# A nanobody against a YCII-related domain-containing protein

The nanobody covered a surface of β-strands and adjoining loops on its target, a YCII-related domain-containing protein from a Verrucomicrobiota bacterium. This surface mixed hydrophobic, polar and charged side chains. All structures and outcomes here were computed, with no affinity measurements behind them.

Target sequence: MLIVFSAVKSTDVYKDALARAKVHPAVIEALGSPITEGFLVSGNTNVNGAAGEANLSVPIAGPKGKGTIYAAARKSLGQWNYSGLVVEIANTHQRIDLLQRPAPTNSP

Starting nanobody: EVQLQASGGGLVQAGGSLRLSCAASGSFFIFKSTAWYRQSPGKERELVAKSRDGETTYADSVKGRFTISNDAAKNTVDLQMNSLKPEDTAVYYCNAIVVRFDGGELEYDDVWGQGTQVTVSS

Modelled complex:
Amino acid sequence: MLIVFSAVKSTDVYKDALARAKVHPAVIEALGSPITEGFLVSGNTNVNGAAGEANLSVPIAGPKGKGTIYAAARKSLGQWNYSGLVVEIANTHQRIDLLQRPAPTNSP
Amino acid sequence: EVQLQASGGGLVQAGGSLRLSCAASGSFFIFKSTAWYRQSPGKERELVAKSRDGETTYADSVKGRFTISNDAAKNTVDLQMNSLKPEDTAVYYCNAIVVRFDGGELEYDDVWGQGTQVTVSS
């Protein structure tokens, strides 16, 4: 199945999920930098006025490897809120939860 | 829980076309991969078409005649079958690997639909 969803790529959920993945320290450690997104975004959205839901997968890659962003979000009162946001690294199957704070670094 | 229901089978003359649909029901899931398999009497189930991570593959016997696609509006995975031959007669099954969140954790499910009979007469 080959799907290119240009309307999905313009959504707040897509843009925010991608931005979070590109700056997350564990994602950068696993994939290297720069991190780029692929053309093929899969998923569904169902928006009904101020309510909605979105379930997306976004392929990403860096110099060290590939991964996928999985995002699930609900729109309530016009605002999107995540119920899940995870990057899975293709070759290690490592799962990086982007909704939890990364462990503190010892950087002042 | 995600469930798949295949439909669209039937009897068709050789050279004809059919479109199979695999309807997915359930909430908050993402297709990781989708596939159509078929099984003729006395043979093992064989892969016909698969889509995973934006890559599609087809069995050699169906290349150029069959197309796997997604219909986001209907939430279906379809198989367009053109230039049908008697050798395409089989029970067709849809399959998906789906990803969903359960309590904030990713869960993968391997889901199969019930078969739909396709019969191609000469």
């Amino acid at each position: 199945m080959l799907i290119v969803f240009s309307a999905v790529k313009s959504t707040d959920v897509y843009k925010d999920a991608l931005a979070r993945a590109k700056v997350h320290p564990a994602v950068i450690e696993a994939l290297g930098s720069p991190i780029t997104e692929g053309f093929l975004v899969s998923g569904n959205t169902n928006v009904n006025g101020a309510a909605g839901e979105a379930n997306l997968s976004v392929p990403i890659a860096g110099p060290k490897g590939k991964g996928t962003i999985y995002a699930a979000a609900r729109k309530s009162l016009g605002q999107w809120n995540y119920s899940g946001l995870v990057v899975e690294i293709a070759n290690t199957h490592q799962r990086i939860d982007l909704l939890q704070r990364p462990a503190p670094t010892n950087s002042p | 829980e995600v469930q798949l229901q295949a439909s669209g089978g039937g009897l068709v003359q050789a050279g004809g076309s059919l479109r199979l649909s695999c309807a997915a029901s359930g909430s908050f899931f993402i297709f990781k991969s989708t596939a159509w398999y078929r099984q003729s009497p006395g043979k093992e189930r064989e892969l016909v078409a698969k889509s995973r991570d934006g890559e599609t593959t087809y069995a050699d016997s169906v290349k150029g005649r069959f197309t796997i696609s997604n219909d986001a509006a209907k939430n279906t995975v379809d198989l367009q079958m053109n230039s049908l031959k008697p050798e395409d007669t089989a029970v067709y099954y849809c399959n998906a690997i789906v990803v969903r969140f359960d309590g904030g954790e990713l869960e993968y499910d391997d889901v199969w639909g019930q078969g739909t009979q396709v019969t191609v007469s000469s």

Numbering is sequential along each chain and follows no antibody scheme. Each mutant was made from, and compared with, the working design, meaning the best design up to that point.

## Lys32→Gln

The Lys32→Gln mutant's predicted affinity fell sharply. In CDR1, Lys32 had only grazed target Tyr70, yet with glutamine the nanobody could not be placed reliably. That slight contact did not explain so large a loss. Lysine stayed.

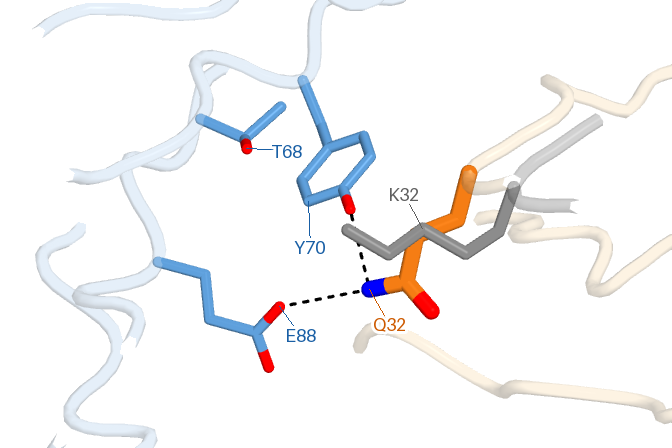
Lys32→Gln, with the old side chain in gray, the new one in orange, and target Thr68, Tyr70 and Glu88 in blue. Dashes in these pictures mark polar contacts in a single prediction; the description keeps to bonds found in a majority of the models.

## Phe28→Leu

Once Phe28→Leu was in the sequence, predicted affinity was about the same. The CDR1 phenylalanine had rested against target Glu53, Asn55 and Arg74. Leucine kept all but the Arg74 contact, which suggested that this contact mattered little. The working design retained phenylalanine.

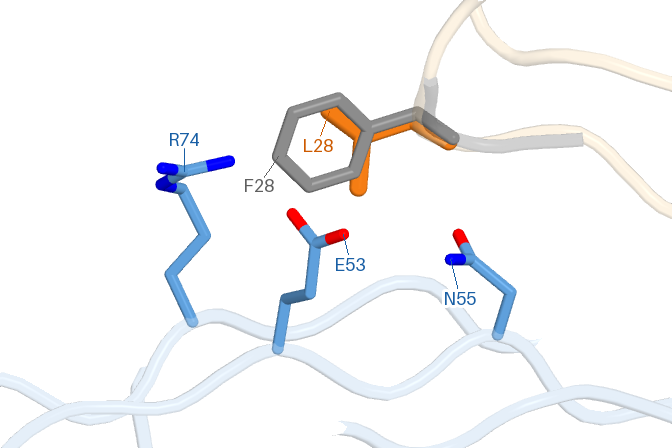
Phe28→Leu beside target Glu53, Asn55 and Arg74.

## Phe101→Tyr

The modelled interface after Phe101→Tyr was far less stable. Phe101 in CDR3 had nestled among target Tyr70, Ala71, Ala72, Gly84 and Val86, whereas the mutant found no convincing binding position. This largely nonpolar patch may have lacked room or a partner for the added hydroxyl. The change was dropped.

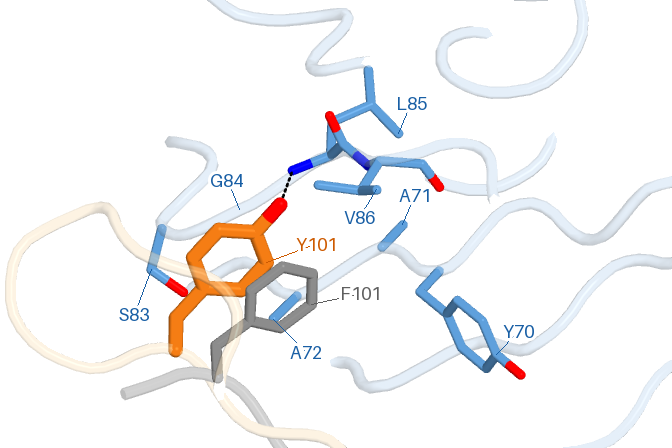
Phe101→Tyr with target Tyr70 to Ala72 and Ser83 to Val86.

## Gly54→Tyr

The Gly54→Tyr mutant's computed affinity increased. Gly54 in CDR2 had merely brushed target Met1 and Leu40. Tyrosine packed against both and against target Pro59, and formed hydrogen bonds to target Ser42 and Ser57, including the latter's backbone. A ring tipped with a hydroxyl appeared to suit this mix of nonpolar and polar groups.

The nanobody also shifted: its Lys32 gained a salt bridge to target Glu88, while its Phe28 left target Arg74. This mutant became the working design.

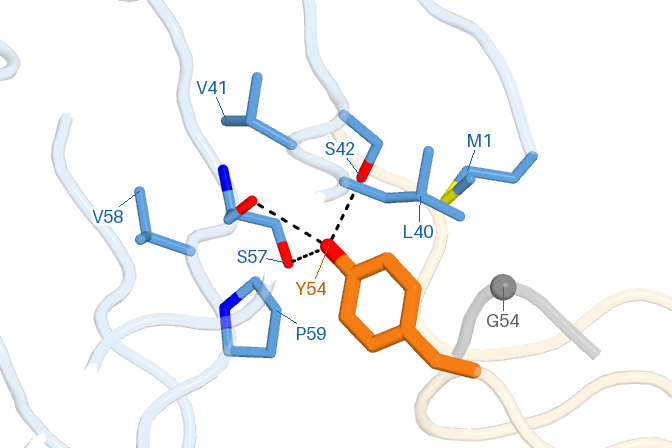
Gly54→Tyr among target residues including Met1, Leu40, Ser42, Ser57 and Pro59.

## Ile30→Ser

With Ile30→Ser in place, expected affinity was much lower. Ile30 in CDR1 had lain across target Asn55, Leu56, Ser57 and Tyr70, and with serine no dependable complex emerged. A small polar side chain probably could not replace that hydrophobic packing. Isoleucine was kept.

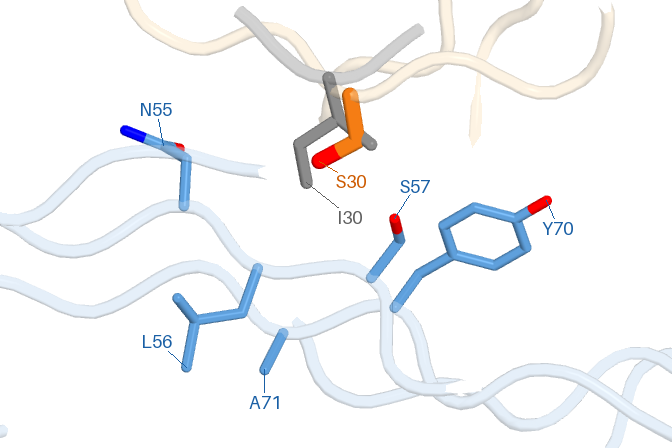
Ile30→Ser with target Asn55, Leu56, Ser57, Tyr70 and Ala71.

## Leu106→Trp

After Leu106→Trp, the interface was predicted to be much less stable. Leu106 in CDR3 had contacted target Tyr70, Val86 and Arg95, with a backbone hydrogen bond to the arginine. The mutant's placement was uncertain, perhaps because the indole was too bulky for this space. Leucine remained.

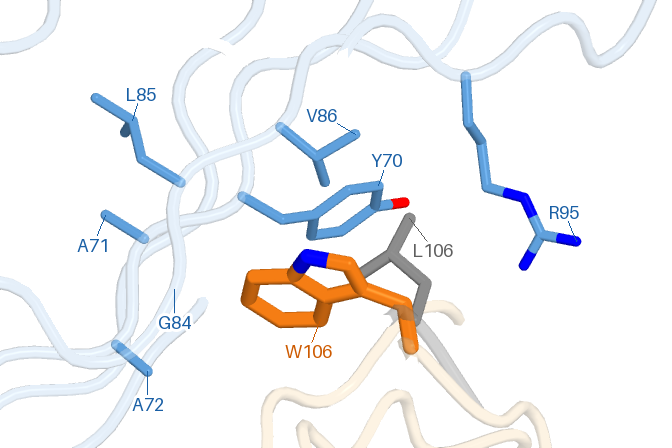
Leu106→Trp near target residues including Tyr70, Val86 and Arg95.

## Val99→Leu

The Val99→Leu mutant's predicted affinity decreased. Either side chain at this CDR3 position leaned on target Tyr70. With leucine, however, binder Tyr54 and Asn70 lost contact with target Met1, and binder Phe101 with target Ala71. The longer side chain may have disturbed the surrounding fit, and it was not adopted.

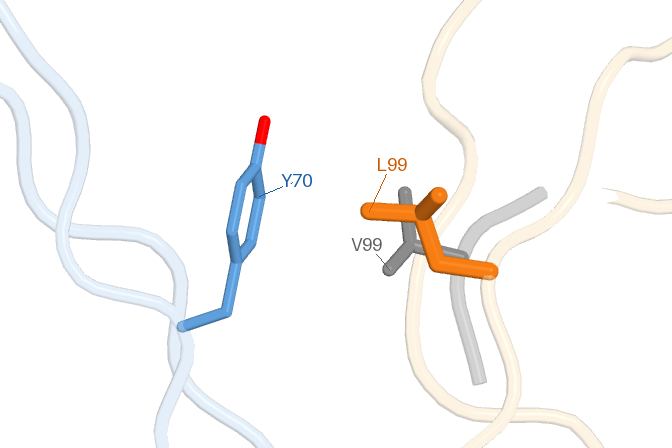
Val99→Leu beside target Tyr70.

## Ser51→Trp

Once Ser51→Trp was introduced, computed affinity was much higher. Ser51 in CDR2 had hydrogen-bonded to the backbone of target Met1 in the starting complex, but had no lasting contact in the working design. Tryptophan reached target Leu2, plausibly burying hydrophobic surface that serine could not cover.

The gain came even though binder Tyr54 lost its contact with target Met1 and binder Asp53 came near the similarly charged target Glu88. Trp51 was carried forward with Tyr54.

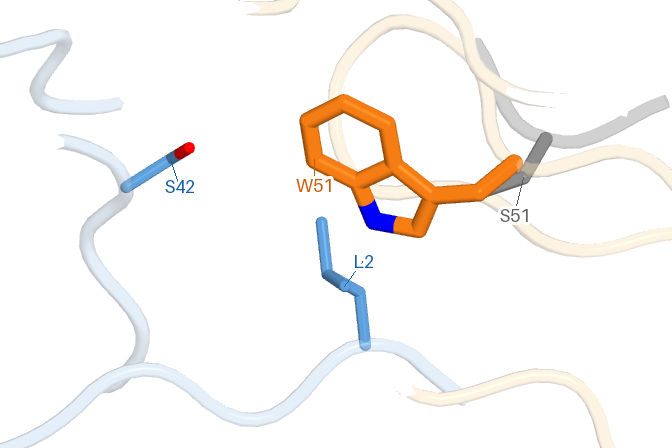
Ser51→Trp with target Leu2 and Ser42.

## Tyr108→Arg

The modelled interface after Tyr108→Arg was less stable. Tyr108 in CDR3 had hydrogen-bonded to target Glu88. Arginine made a salt bridge there, but also approached target Arg95, and binder Leu106 lost its packing against target Val86. Repulsion between the arginines may have helped outweigh the new attraction. Tyrosine stayed.

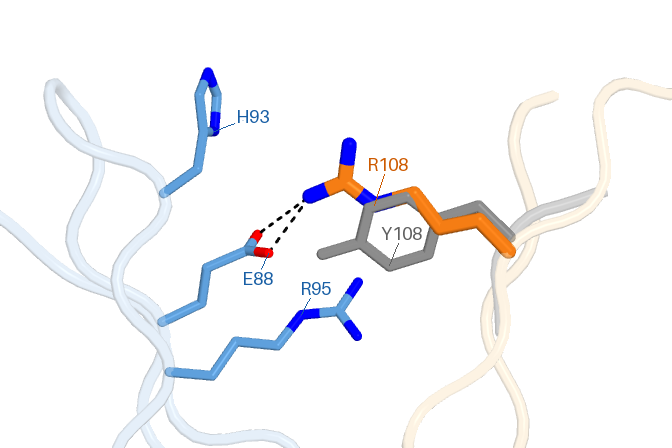
Tyr108→Arg with target Glu88, His93 and Arg95.

## Tyr54→Gly

The Tyr54→Gly mutant's expected affinity dropped steeply. The CDR2 tyrosine had covered target Leu40, Val41, Ser42 and Pro59, with hydrogen bonds to target Ser42 and Ser57. Glycine held no consistent contact, and the nanobody moved. Binder Trp51 apparently could not compensate, and Tyr54 was retained.

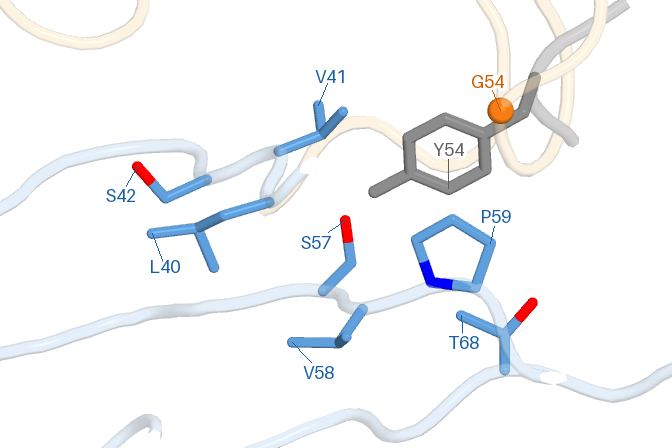
Tyr54→Gly with target Leu40 to Ser42, Ser57 to Pro59, and Thr68.

## Phe29→Asn

With Phe29→Asn in the sequence, predicted affinity was higher. Phe29 in CDR1 had only skimmed target Asn44 and Asn55, and asparagine made no persistent contact. Elsewhere, binder Tyr54 gained packing against target Ser57 as binder Ile30 lost it, and Ala72 of the nanobody framework met target Phe5. The benefit therefore seemed indirect, perhaps through an adjustment of the loop. Asn29 joined Trp51 and Tyr54 in the working design.

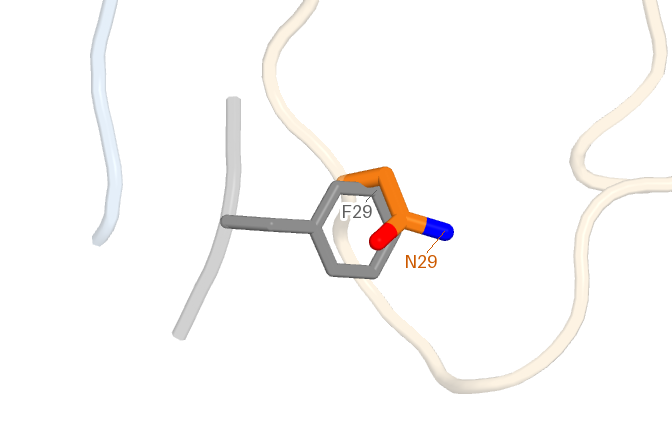
Phe29→Asn, with no target residue near enough to be drawn.

## Asp53→Met

After Asp53→Met, the computed interface was far less stable. Asp53 in CDR2 had sat near the negative charge of target Glu88, while methionine lightly touched target Thr68 and Ala90. Binder Asn29 gained a hydrogen bond to target Asn55, and binder Tyr108 gained packing on target Arg95. However, binder Phe28 lost target Asn44 and Asn46, and binder Ile30 lost target Asn55. The disturbed CDR1 packing may have cost more than removing a like charge saved. Aspartate remained.

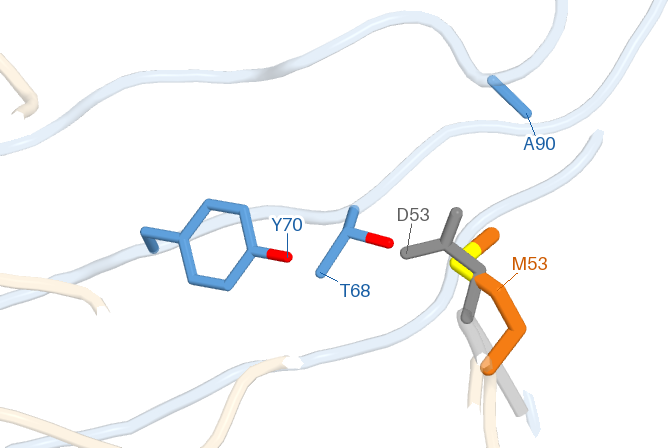
Asp53→Met with target Thr68, Tyr70 and Ala90.

## Glu55→Leu

The Glu55→Leu mutant's predicted affinity decreased greatly. Glu55 in CDR2 had formed a salt bridge with target Lys66. Leucine found no stable partner, the nanobody shifted, and its Phe28 left target Asn46. Loss of the charge pair was a likely cause, and the change was discarded.

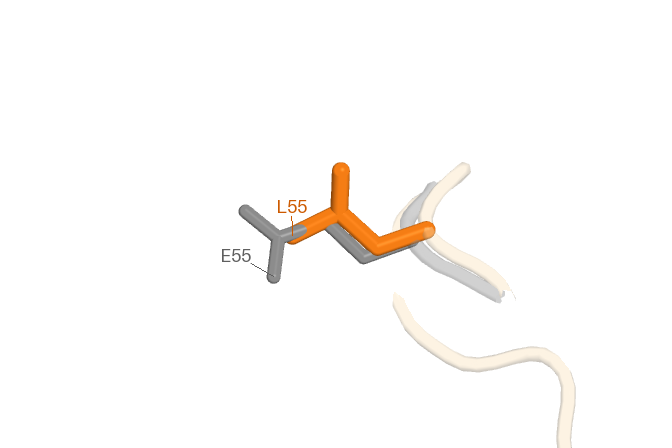
Glu55→Leu, with the old binder laid onto the new pose and no target residue close enough to show.

## Thr56→Ile

Once Thr56→Ile was present, expected affinity was far lower. Neither residue at this CDR2 position held on to the target, so direct contacts offered no explanation. Binder Tyr54 did lose a hydrogen bond to target Ser42 and packing on target Ser57, and binder Ala72 parted from target Phe5. Threonine, which may have helped shape the loop, was kept.

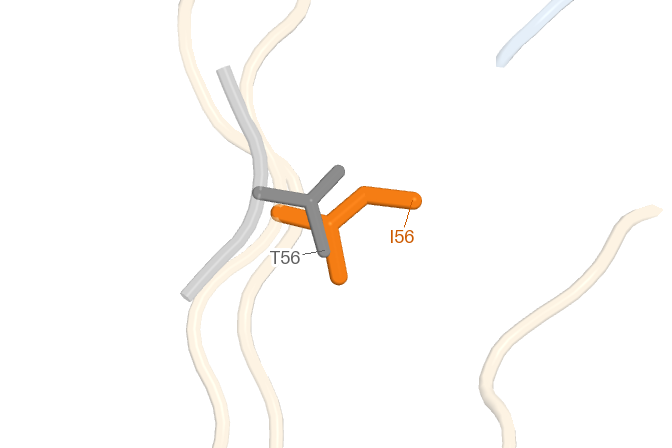
Thr56→Ile, with no target residue within drawing distance.

## Lys32→Arg

The interface after Lys32→Arg was predicted to be less stable. Arginine preserved this CDR1 position's salt bridge to target Glu88 and added a hydrogen bond to target His93, while binder Asp53 no longer lay close to that glutamate. These seemingly favorable contacts did not account for the decline. Lysine stayed.

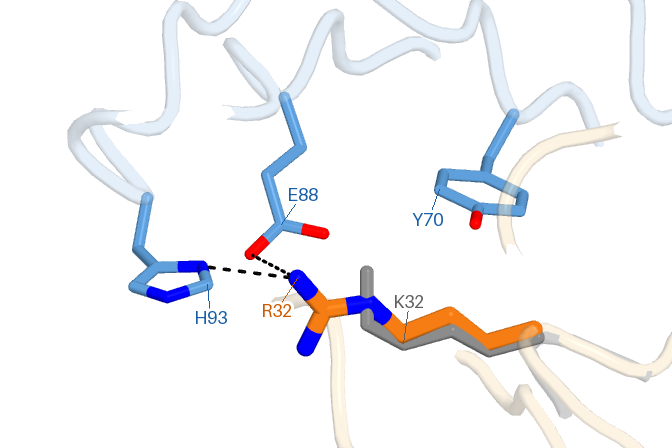
Lys32→Arg with target Tyr70, Glu88 and His93.

## Glu55→Tyr

The Glu55→Tyr mutant's computed affinity fell substantially. Tyrosine replaced the CDR2 salt bridge to target Lys66 with a hydrogen bond and packing. Binder Ile30 regained target Ser57, but binder Phe28 lost target Asn44 and Asn46. As with leucine, a neutral side chain seemed a poor substitute for the carboxylate, and glutamate was retained.

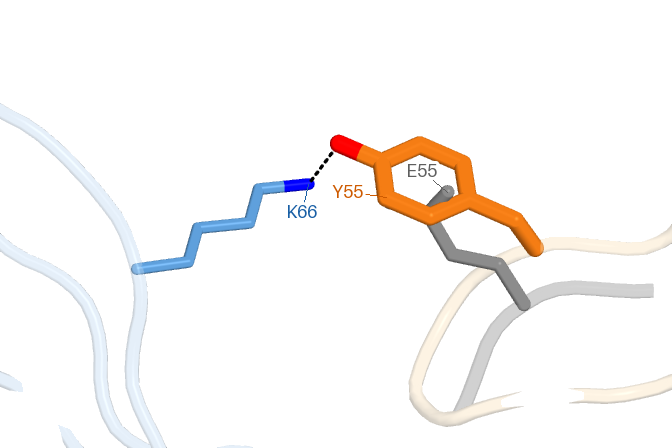
Glu55→Tyr beside target Lys66.

## Tyr54→Gly in the Asn29 background

With Tyr54→Gly in the design that now carried Asn29, predicted affinity was again much lower. Tyrosine had packed against target Leu2, Leu40, Val41, Ser57 and Pro59 and hydrogen-bonded to target Ser42 and Ser57. Glycine only grazed target Leu40. Although binder Ile30 recovered target Ser57, binder Trp51 lost target Leu2, suggesting that the tyrosine also supported its CDR2 neighbor. The reversion was rejected.

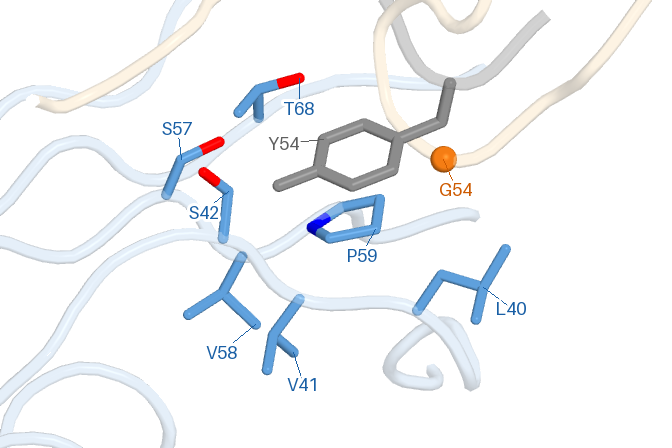
Tyr54→Gly near target residues including Leu40, Val41, Ser42, Ser57 and Pro59.

## Asp53→Leu

The modelled interface after Asp53→Leu was much less stable. Whereas aspartate had lain near target Glu88, leucine settled on target Leu40, Val41, Ser42 and Pro59 in a shifted complex. Binder Tyr54 lost target Val41, and binder Phe28 lost target Asn44 and Asn46, as it had with methionine. A hydrophobic residue at this CDR2 position seemed to make contacts at the expense of existing ones. Aspartate was kept.

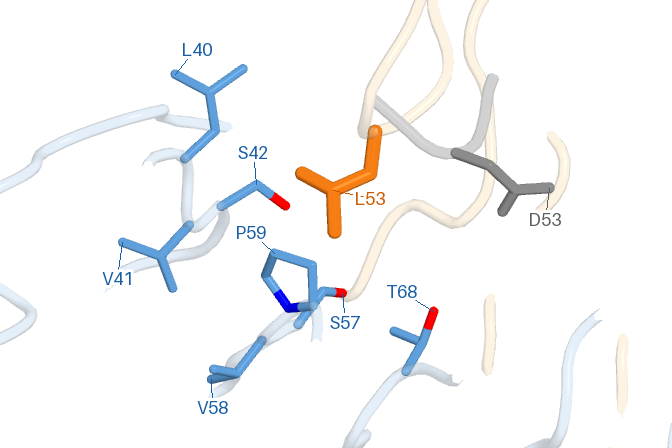
Asp53→Leu near target Leu40, Val41, Ser42 and Pro59, with the old binder laid onto the new pose.

## Tyr54→Met

The Tyr54→Met mutant's predicted affinity decreased sharply. Methionine still packed against target Val41, Ser42 and Pro59, but lacked tyrosine's hydrogen bonds to target Ser42 and Ser57, and binder Trp51 lost target Leu2. A flexible hydrophobic chain was apparently not enough at this CDR2 site. Tyrosine remained.

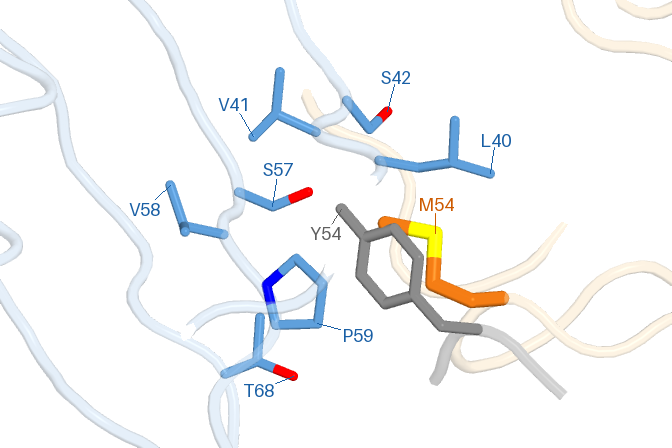
Tyr54→Met with target Leu40 to Ser42, Ser57 to Pro59, and Thr68.

## The resulting design

The best design overall combined Phe29→Asn, Ser51→Trp and Gly54→Tyr. It was predicted to bind far better than the starting nanobody, and its interface was modelled with confidence.

Final nanobody: EVQLQASGGGLVQAGGSLRLSCAASGSFNIFKSTAWYRQSPGKERELVAKWRDYETTYADSVKGRFTISNDAAKNTVDLQMNSLKPEDTAVYYCNAIVVRFDGGELEYDDVWGQGTQVTVSS

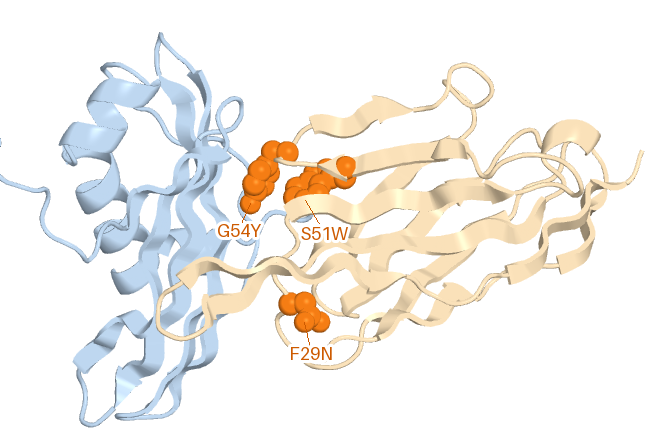
The whole final complex, with the target in pale blue, the binder in pale orange, and side chains that differ from the start as orange spheres.

## What this target wants from a binder

In CDR2, the predictions favored tyrosine at binder position 54, where it could both cover target Leu40, Val41 and Pro59 and hydrogen-bond to target Ser42 and Ser57. They also favored tryptophan at 51 against target Leu2, and a negative charge at 55 opposite target Lys66.

Around target Tyr70, they favored closely fitted hydrophobic side chains: binder Ile30, Val99, Phe101 and Leu106. Target Glu88 was best served by binder Lys32 and Tyr108. In CDR1, asparagine was preferred to phenylalanine at 29, and leucine was tolerated at 28, though it was tested only in the starting design.

The predictions argued against extra bulk at binder positions 99 and 106, hydroxyl-bearing replacements at 30 and 101, arginine at 32 or 108, and glutamine at 32. They also disfavored hydrophobic replacements for binder Asp53 and Thr56, even though neither residue made an obviously helpful contact of its own.